Engineer: The target is the DNA recombination/repair protein RecA from Verrucomicrobiota, possibly just one domain of it: MSASAKIIELRQLLAERFPHAPRAVATTPAHALATGVPGLDALLGGGLPRGEFTELVGQGTGSGTAQILHALIRQVAADGQFLALVDGADSFDVDAPEPAALARLLWVRCHRATEALQATDLLLRDANFPLIVLDLKLNAARELRKISSTVWFRFRRLLAQHQPTVLLITPFALASGVAARVEVRGGLDAHALAAPSENSLAQLRFELLRATPQLAEPRLAQAG

The starting design is a 63-residue minibinder: NEETRIEFEVPDADADDGELKEVVIVLSPDNVLVVEVGGMTIQPYLTPDNVQEQLNYVLLFIT

Here is the predicted structure of the unmutated complex.
């Protein structure tokens, strides 16, 4: 049986399992994509710059990158948008977000950085994904150091063609040519980690390590 | 209901010699869809409102 026939079979099976009315399409008017993390959004002038490649650097398990990812997933779902998560080390805690937020998530589970890069390449070639998160935070440093700079160059070329928003999460500054690089430091102590997630997000500290002239200067100079 | 399993092969666009890659699709009785292809596991969360949209995204990895 051909691959086309198998895909038709899958569509038919899903139509039987999910008999339903079609859903309204959400719209997104904002210049920046808010993350739902106030400190990060303020630092970036409203959120992730759309159509750009942003790197979030978090050293160690207490840096807060997982909390930021969960906040972003909730925010993007509340905005009616889809998010593709390329989970480089299969480390995402799917039980943490509420089910409504998960309905807007495509979870791509990888075990090696090379697989995550391949998945990201596929997603970048499609014109319709508004936000892609490449999470390499828990991939081994040895593995990450082997990534050729040509990979980041290729990603930037693909991004220019379709202008998805891309967030890269890394344990150290890794990508070349990003529009912004932000370090998050978990200034959290053990008591803050036990607090509600809103309180722990408020205690994260952010440092802008790199920005294009647009992000580093007042937005008065920025044109549409 | 029992889990439904669909398996097939497609051309591997990342291979130079026309090699095939195996696609394994599993749909559980509780409507959890898992797709294995190219060493990756793609897991959309399906609802009555999103199933066609999520399927279209999953198909990016297959076709």
């Amino acid at each position: 049986m051909s691959a086309s026939a198998k895909i038709i079979e899958l569509r038919q099976l899903l139509a039987e399992r999910f008999p339903h009315a079609p859903r309204a399409v959400a719209t997104t008017p904002a210049h920046a994509l808010a993350t739902g993390v106030p400190g990060l959004d303020a630092l970036l002038g409203g959120g992730l710059p759309r159509g750009e490649f942003t790197e979030l650097v978090g050293q160690g398990t207490g840096s807060g990158t997982a909390q930021i990812l969960h906040a972003l997933i909730r925010q993007v779902a509340a905005d009616g948008q889809f998010l593709a998560l390329v989970d480089g080390a299969d480390s995402f805690d799917v039980d943490a977000p509420e089910p409504a937020a998960l309905a807007r998530l495509l979870w791509v589970r990888c075990h090696r950085a090379t697989e995550a890069l391949q998945a990201t390449d596929l997603l970048l070639r499609d014109a319709n994904f508004p936000l892609i998160v490449l999470d390499l935070k828990l991939n081994a440093a040895r593995e990450l150091r082997k990534i050729s700079s040509t990979v980041w160059f290729r990603f930037r070329r693909l991004l220019a063609q379709h202008q998805p928003t891309v967030l890269l999460i890394t344990p150290f500054a890794l990508a070349s040519g990003v529009a912004a690089r932000v370090e998050v430091r978990g200034g959290l102590d053990a008591h803050a980690l036990a607090a509600p997630s809103e309180n722990s997000l408020a205690q994260l500290r952010f440092e802008l390590l790199r920005a294009t002239p647009q992000l580093a200067e007042p937005r008065l100079a920025q044109a549409g | 209901n029992e889990e439904t399993r669909i398996e097939f092969e497609v051309p591997d666009a990342d291979a130079d010699d026309g090699e095939l890659k195996e696609v394994v699709i599993v749909l559980s009785p509780d409507n959890v869809l898992v797709v294995e292809v190219g060493g990756m596991t793609i897991q959309p969360y399906l609802t009555p409102d999103n199933v066609q949209e999520q399927l279209n995204y999953v198909l990016l990895f297959i076709t």

How does it sit on the target?

Analyst: It has no reliably predicted position there. All structures and binding effects discussed here are computed, and none are measured. Each mutant is compared with the reference, the best design so far, which at first is the starting design.

Engineer: What does F61M, in the binder's helix, do?

Analyst: It is predicted to weaken binding, so Phe61 stays. A rigid aromatic ring gives way to a flexible hydrophobic chain, but without a dependable pose I cannot tie the loss to a contact.

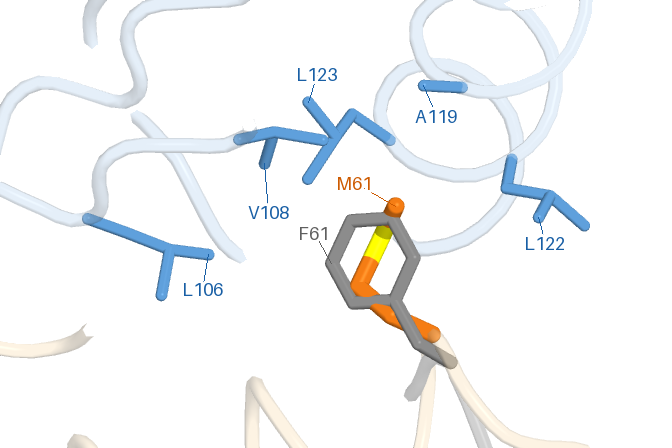
F61M is shown near target Leu106, Val108 and Leu122, with the old side chain gray, the new one orange and target residues blue. The close-ups each come from a single predicted structure, whose polar contacts are dashed; the text goes by what most predictions agree on, which may be fewer bonds.

Engineer: And I25L, in the second strand?

Analyst: That is predicted to be neutral and is not kept. The side chain retains its size and hydrophobicity while its branch point moves, and the binder's placement remains uncertain.

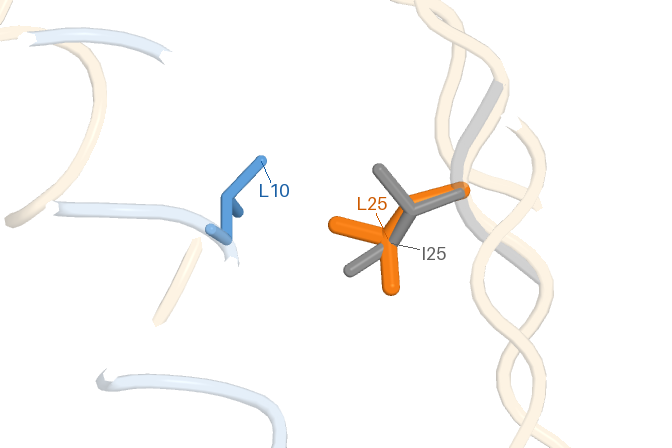
I25L is shown beside target Leu10.

Engineer: How about Q54H, in the helix?

Analyst: Binding is expected to stay about the same, so the reference stands. Glutamine and histidine can both donate and accept hydrogen bonds, but neither version settles into a clear pose.

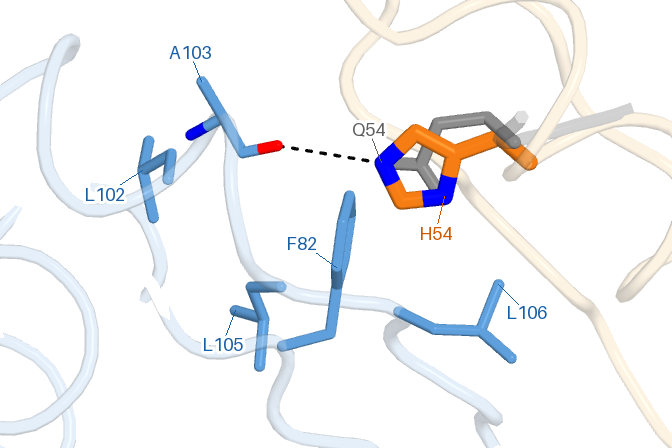
Q54H is shown with target Phe82, Ala103 and Leu105.

Engineer: What if I6H in the first strand, L46F in a loop and F61I in the helix come together?

Analyst: The combination is predicted to be deleterious and is dropped. Like F61M, it removes the ring at binder position 61, which may suggest the ring is useful. With three replacements and no trustworthy pose, though, none can be singled out.

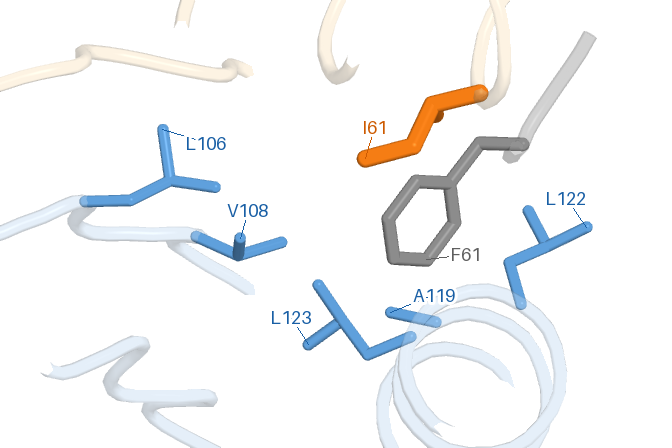
F61I is shown with target Val108, Ala119, Leu122 and Leu123.

Engineer: What happens with L55K, in the helix?

Analyst: Predicted binding hardly moves, and Leu55 stays. Trading a hydrophobic side chain for a charged one is substantial, but the binder is unplaced either way, so this says little about what a formed interface would tolerate.

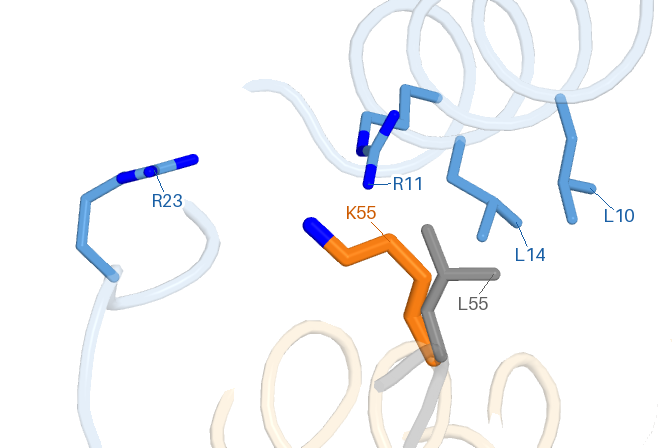
L55K is shown with target Leu10, Arg11 and Leu14.

Engineer: And I6W, in the first strand?

Analyst: It is predicted to be neutral and is left behind. The much larger aromatic side chain does not give the binder a definite place on the target.

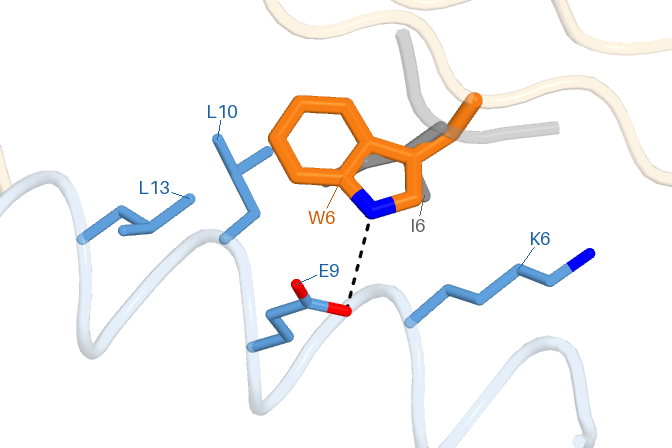
I6W is shown with target Lys6, Glu9, Leu10 and Leu13.

Engineer: What about Y45R, in the fourth strand?

Analyst: This mutant is expected to be a weaker binder, so Tyr45 remains. An aromatic residue well suited to strands becomes a flexible, positive one. Neither design docks reliably, so contacts cannot explain the difference.

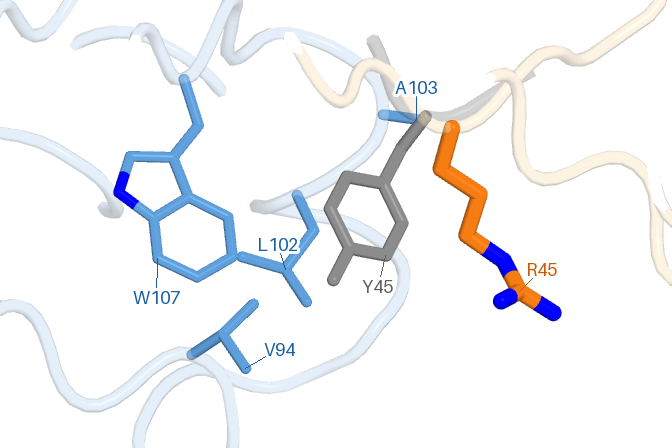
Y45R is shown with target Val94, Leu102 and Trp107.

Engineer: And P44A, in the same strand?

Analyst: It is predicted to strengthen binding greatly, and this mutant becomes the reference. The binder now takes a well-defined position, in which Ala44 only grazes target Leu105 and Leu106.

So little contact is unlikely to explain so large a gain, and I infer a backbone effect. Proline lacks an amide hydrogen and restricts backbone angles, which often disrupts a β-sheet. Alanine may let the fourth strand take a regular shape and pair with the target's strand.

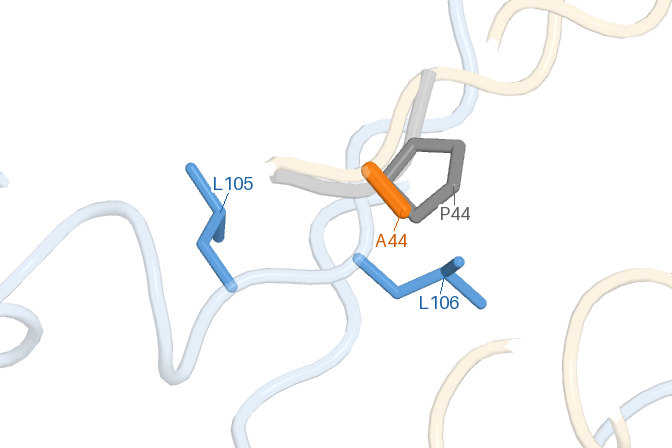
P44A is shown beside target Leu105 and Leu106.

Engineer: On that background, what do G38R in a loop and E53Y and Y57R in the helix do?

Analyst: Together they are predicted to be beneficial, and all three join P44A in the reference. Binder Gly38 has no consistent partner, whereas Arg38 brushes target Glu115 and Leu122. Binder Glu53 lies against target Ala24 and Phe82, and Tyr53 retains only Phe82. Binder Tyr57 meets target Phe82, Leu106 and Phe129, and Arg57 retains only Phe129. Binder Gln54 also loses its packing on target Phe82.

The contacts alone do not explain the gain. Tyrosine may suit the ring of target Phe82 better than a carboxylate does, and Arg38 may complement the charge of target Glu115, but no mutant separates these effects.

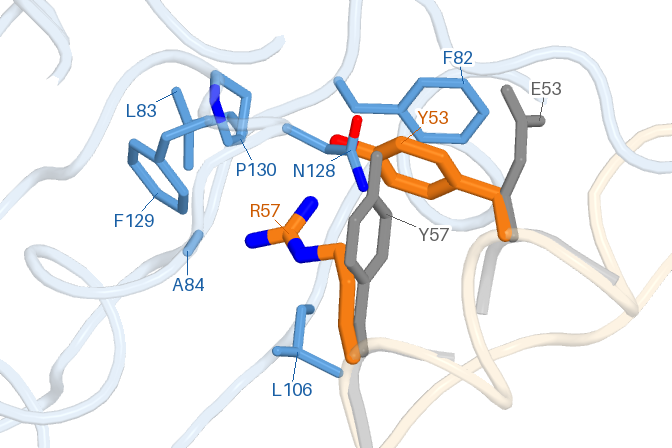
Y57R and E53Y are shown with target Phe82, Leu106 and Phe129.

Engineer: What does N1Q do, at the binder's amino terminus?

Analyst: It is predicted to be neutral, so Asn1 stays. Neither amide side chain keeps in contact with the target, which probably explains why the extra length makes little difference.

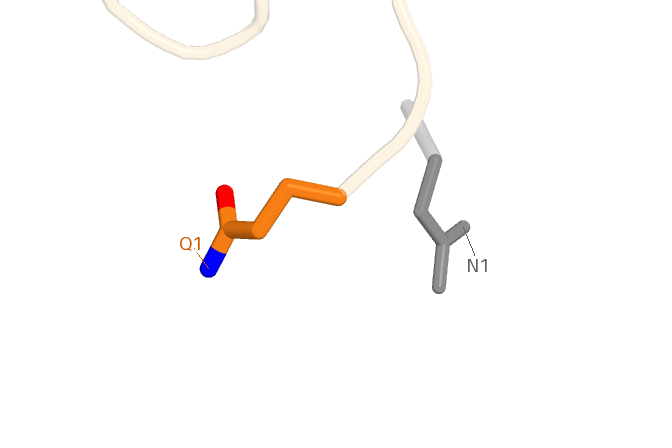
N1Q is shown with no target residue close enough to be drawn.

Engineer: And Q52H, in the helix?

Analyst: No real change in binding is expected, and the reference holds. Binder Gln52 skims target Arg11, Pro22 and Ala24, while His52 rests on target Ala21. This looks like an even exchange of peripheral contacts.

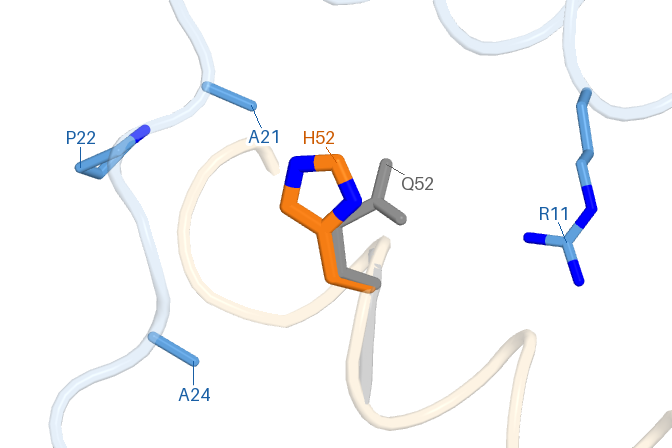
Q52H is shown with target Arg11, Ala21, Pro22 and Ala24.

Engineer: How does N1Q fare alongside Y53F and Q54F in the helix?

Analyst: The set is predicted to be neutral and is not adopted. Binder Gln1 still has no steady partner. Phe53 keeps target Phe82 and adds target Asn128 and Phe129. Binder Gln54 hydrogen-bonds to the backbone of target Ala103 and Leu105, whereas Phe54 packs against target Phe82, Phe129 and the stretch from Ala103 to Leu106. Elsewhere, binder Leu27 loses target Leu14.

A phenyl ring cannot make glutamine's hydrogen bonds, so the wider packing may only repay what is lost.

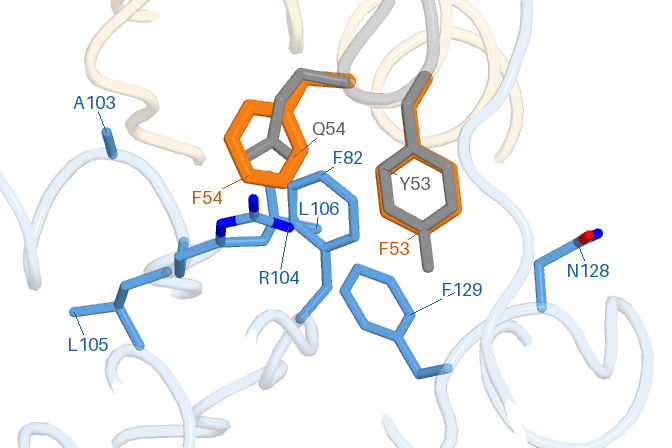
Q54F and Y53F are shown with target Phe82, Ala103, Leu105 and Phe129.

Engineer: What about N56D, also in the helix?

Analyst: Predicted binding is essentially unchanged, so Asn56 remains. Both side chains make only glancing contact with target Arg11, so the new negative charge apparently finds no firm salt bridge. Elsewhere, binder Asn1 gains packing on target Arg17, the backbone of binder Glu2 hydrogen-bonds to that arginine, and binder Tyr53 reaches target Phe129, all without a net benefit.

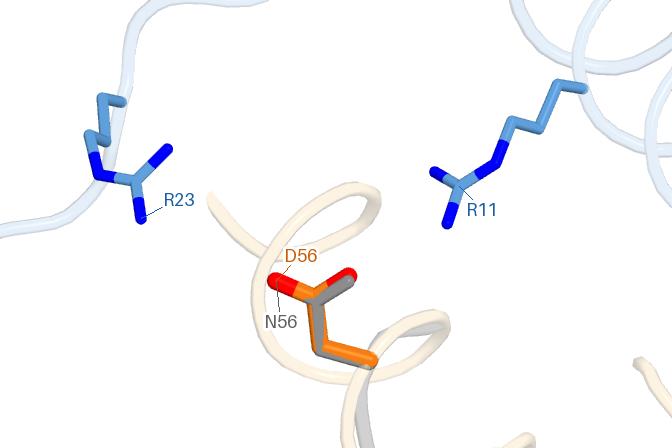
N56D is shown with target Arg11 and Arg23.

Engineer: And Y45F in the fourth strand, with Q52P and Q54F in the helix?

Analyst: This mutant is expected to bind about as well as the reference and is not kept. Binder Phe45 preserves the tyrosine's contacts with target Val94 and Leu102 and adds target Trp107, suggesting that the hydroxyl is dispensable. Binder Pro52 lies against target Arg23, Ala24 and Val25 in place of the glutamine's light touches. Proline may be tolerated here because it sits near the helix's start, where amide hydrogens are less needed.

Binder Phe54 again trades hydrogen bonds for packing. Binder Glu2, Arg38 and Met40 also gain contact with target Arg17, Leu122 and Gln118, respectively.

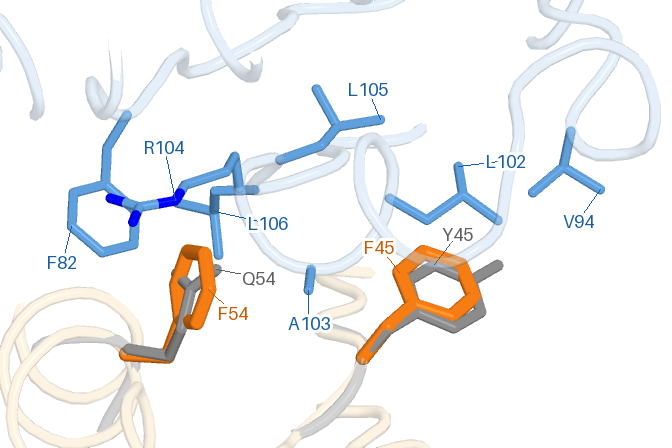
Q54F and Y45F are shown with target Phe82, Val94, Leu102 and Leu105.

Engineer: What do F8L in the first strand, N31M in the third and L60F in the helix do?

Analyst: They are predicted to weaken binding, so none carries forward. Binder Leu8 keeps the phenylalanine's contacts with target Ala3 and Lys6 and adds target Ile7. Binder Phe60 keeps target Asp126 and adds target Leu122 and Phe129. Binder Met31 lies against target Arg17 and Phe18, but loses the hydrogen bond that Asn31 makes to that arginine.

Binder Leu27 and Ser28 also let go of target Arg17, and binder Ile6 loses target Glu9. New contacts from binder Glu7, Leu46 and Gln54 to target Lys6, Leu14 and Phe82, respectively, do not compensate. The loosened hold on target Arg17 is a plausible cause, though N31M is never seen alone.

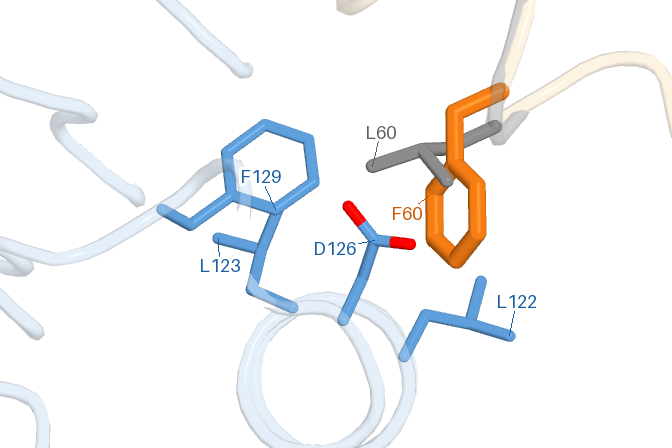
L60F is shown with target Leu122, Leu123, Asp126 and Phe129.

Engineer: How about E2K near the amino terminus, I6L in the first strand and Q54F in the helix?

Analyst: The predicted effect is neutral, and the reference is unchanged. Binder Glu2 only brushes target Arg17, while Lys2 hydrogen-bonds to it through the backbone, a bond that Glu2 also makes in other mutants. Binder Leu6 keeps target Glu9 and Leu10 but loses target Lys6. Binder Phe54 gives up the glutamine's hydrogen bonds to lie against target Phe82 and Ala103 through Leu106.

Binder Asn1, Met40 and Tyr53 pick up target Arg17, Gln118 and Phe129, respectively. The gains and losses seem to balance.

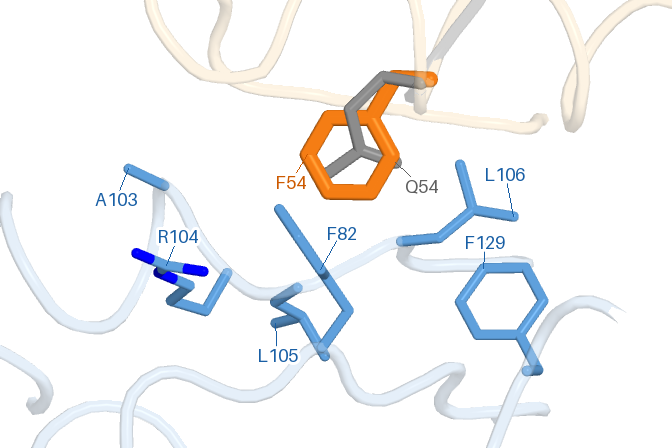
Q54F is shown with target Phe82, Ala103, Leu105 and Leu106.

Engineer: Which design comes out best overall?

Analyst: The one carrying G38R, P44A, E53Y and Y57R. It is expected to be a far stronger binder than the starting design, and its interface is predicted with confidence. Its sequence is: NEETRIEFEVPDADADDGELKEVVIVLSPDNVLVVEVRGMTIQAYLTPDNVQYQLNRVLLFIT

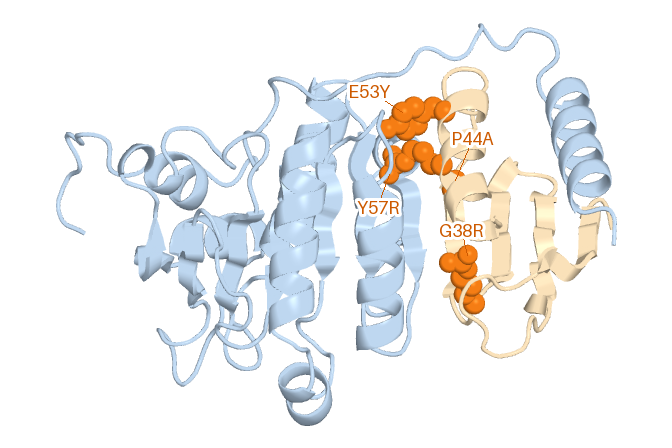
The whole final complex is shown with the target pale blue, the binder pale orange and the side chains from G38R, P44A, E53Y and Y57R as orange spheres.

Engineer: What does this target want from a binder?

Analyst: Above all, the predictions favor a strand that pairs with the target's own. Binder Thr41 and Gln43 bond backbone to backbone with target Arg109 and Trp107, and alanine in place of proline at binder position 44 gives the largest predicted gain.

Around that strand, they favor hydrophobic side chains. Binder Ile42 covers target Leu106 and Val108, Tyr45 sets a ring against target Val94 and Leu102, and Phe61 sits among target Val108, Ala119, Leu122 and Leu123. Binder Ile6, Ile25, Leu27, Val51 and Leu55 line the target helix bearing Leu10, Leu13 and Leu14.

The favored polar contacts run from binder Asn31 and the Ser28 backbone to target Arg17, and from binder Gln54 to the target backbone, although phenylalanine at 54 is tolerated in combinations. Binder Arg38, Tyr53 and Arg57 are supported only as a group.

The predictions argue against proline in the pairing strand and, more tentatively, against removing the rings at binder positions 45 and 61 or giving up the hydrogen bonds to target Arg17. Extra packing does not by itself guarantee stronger predicted binding.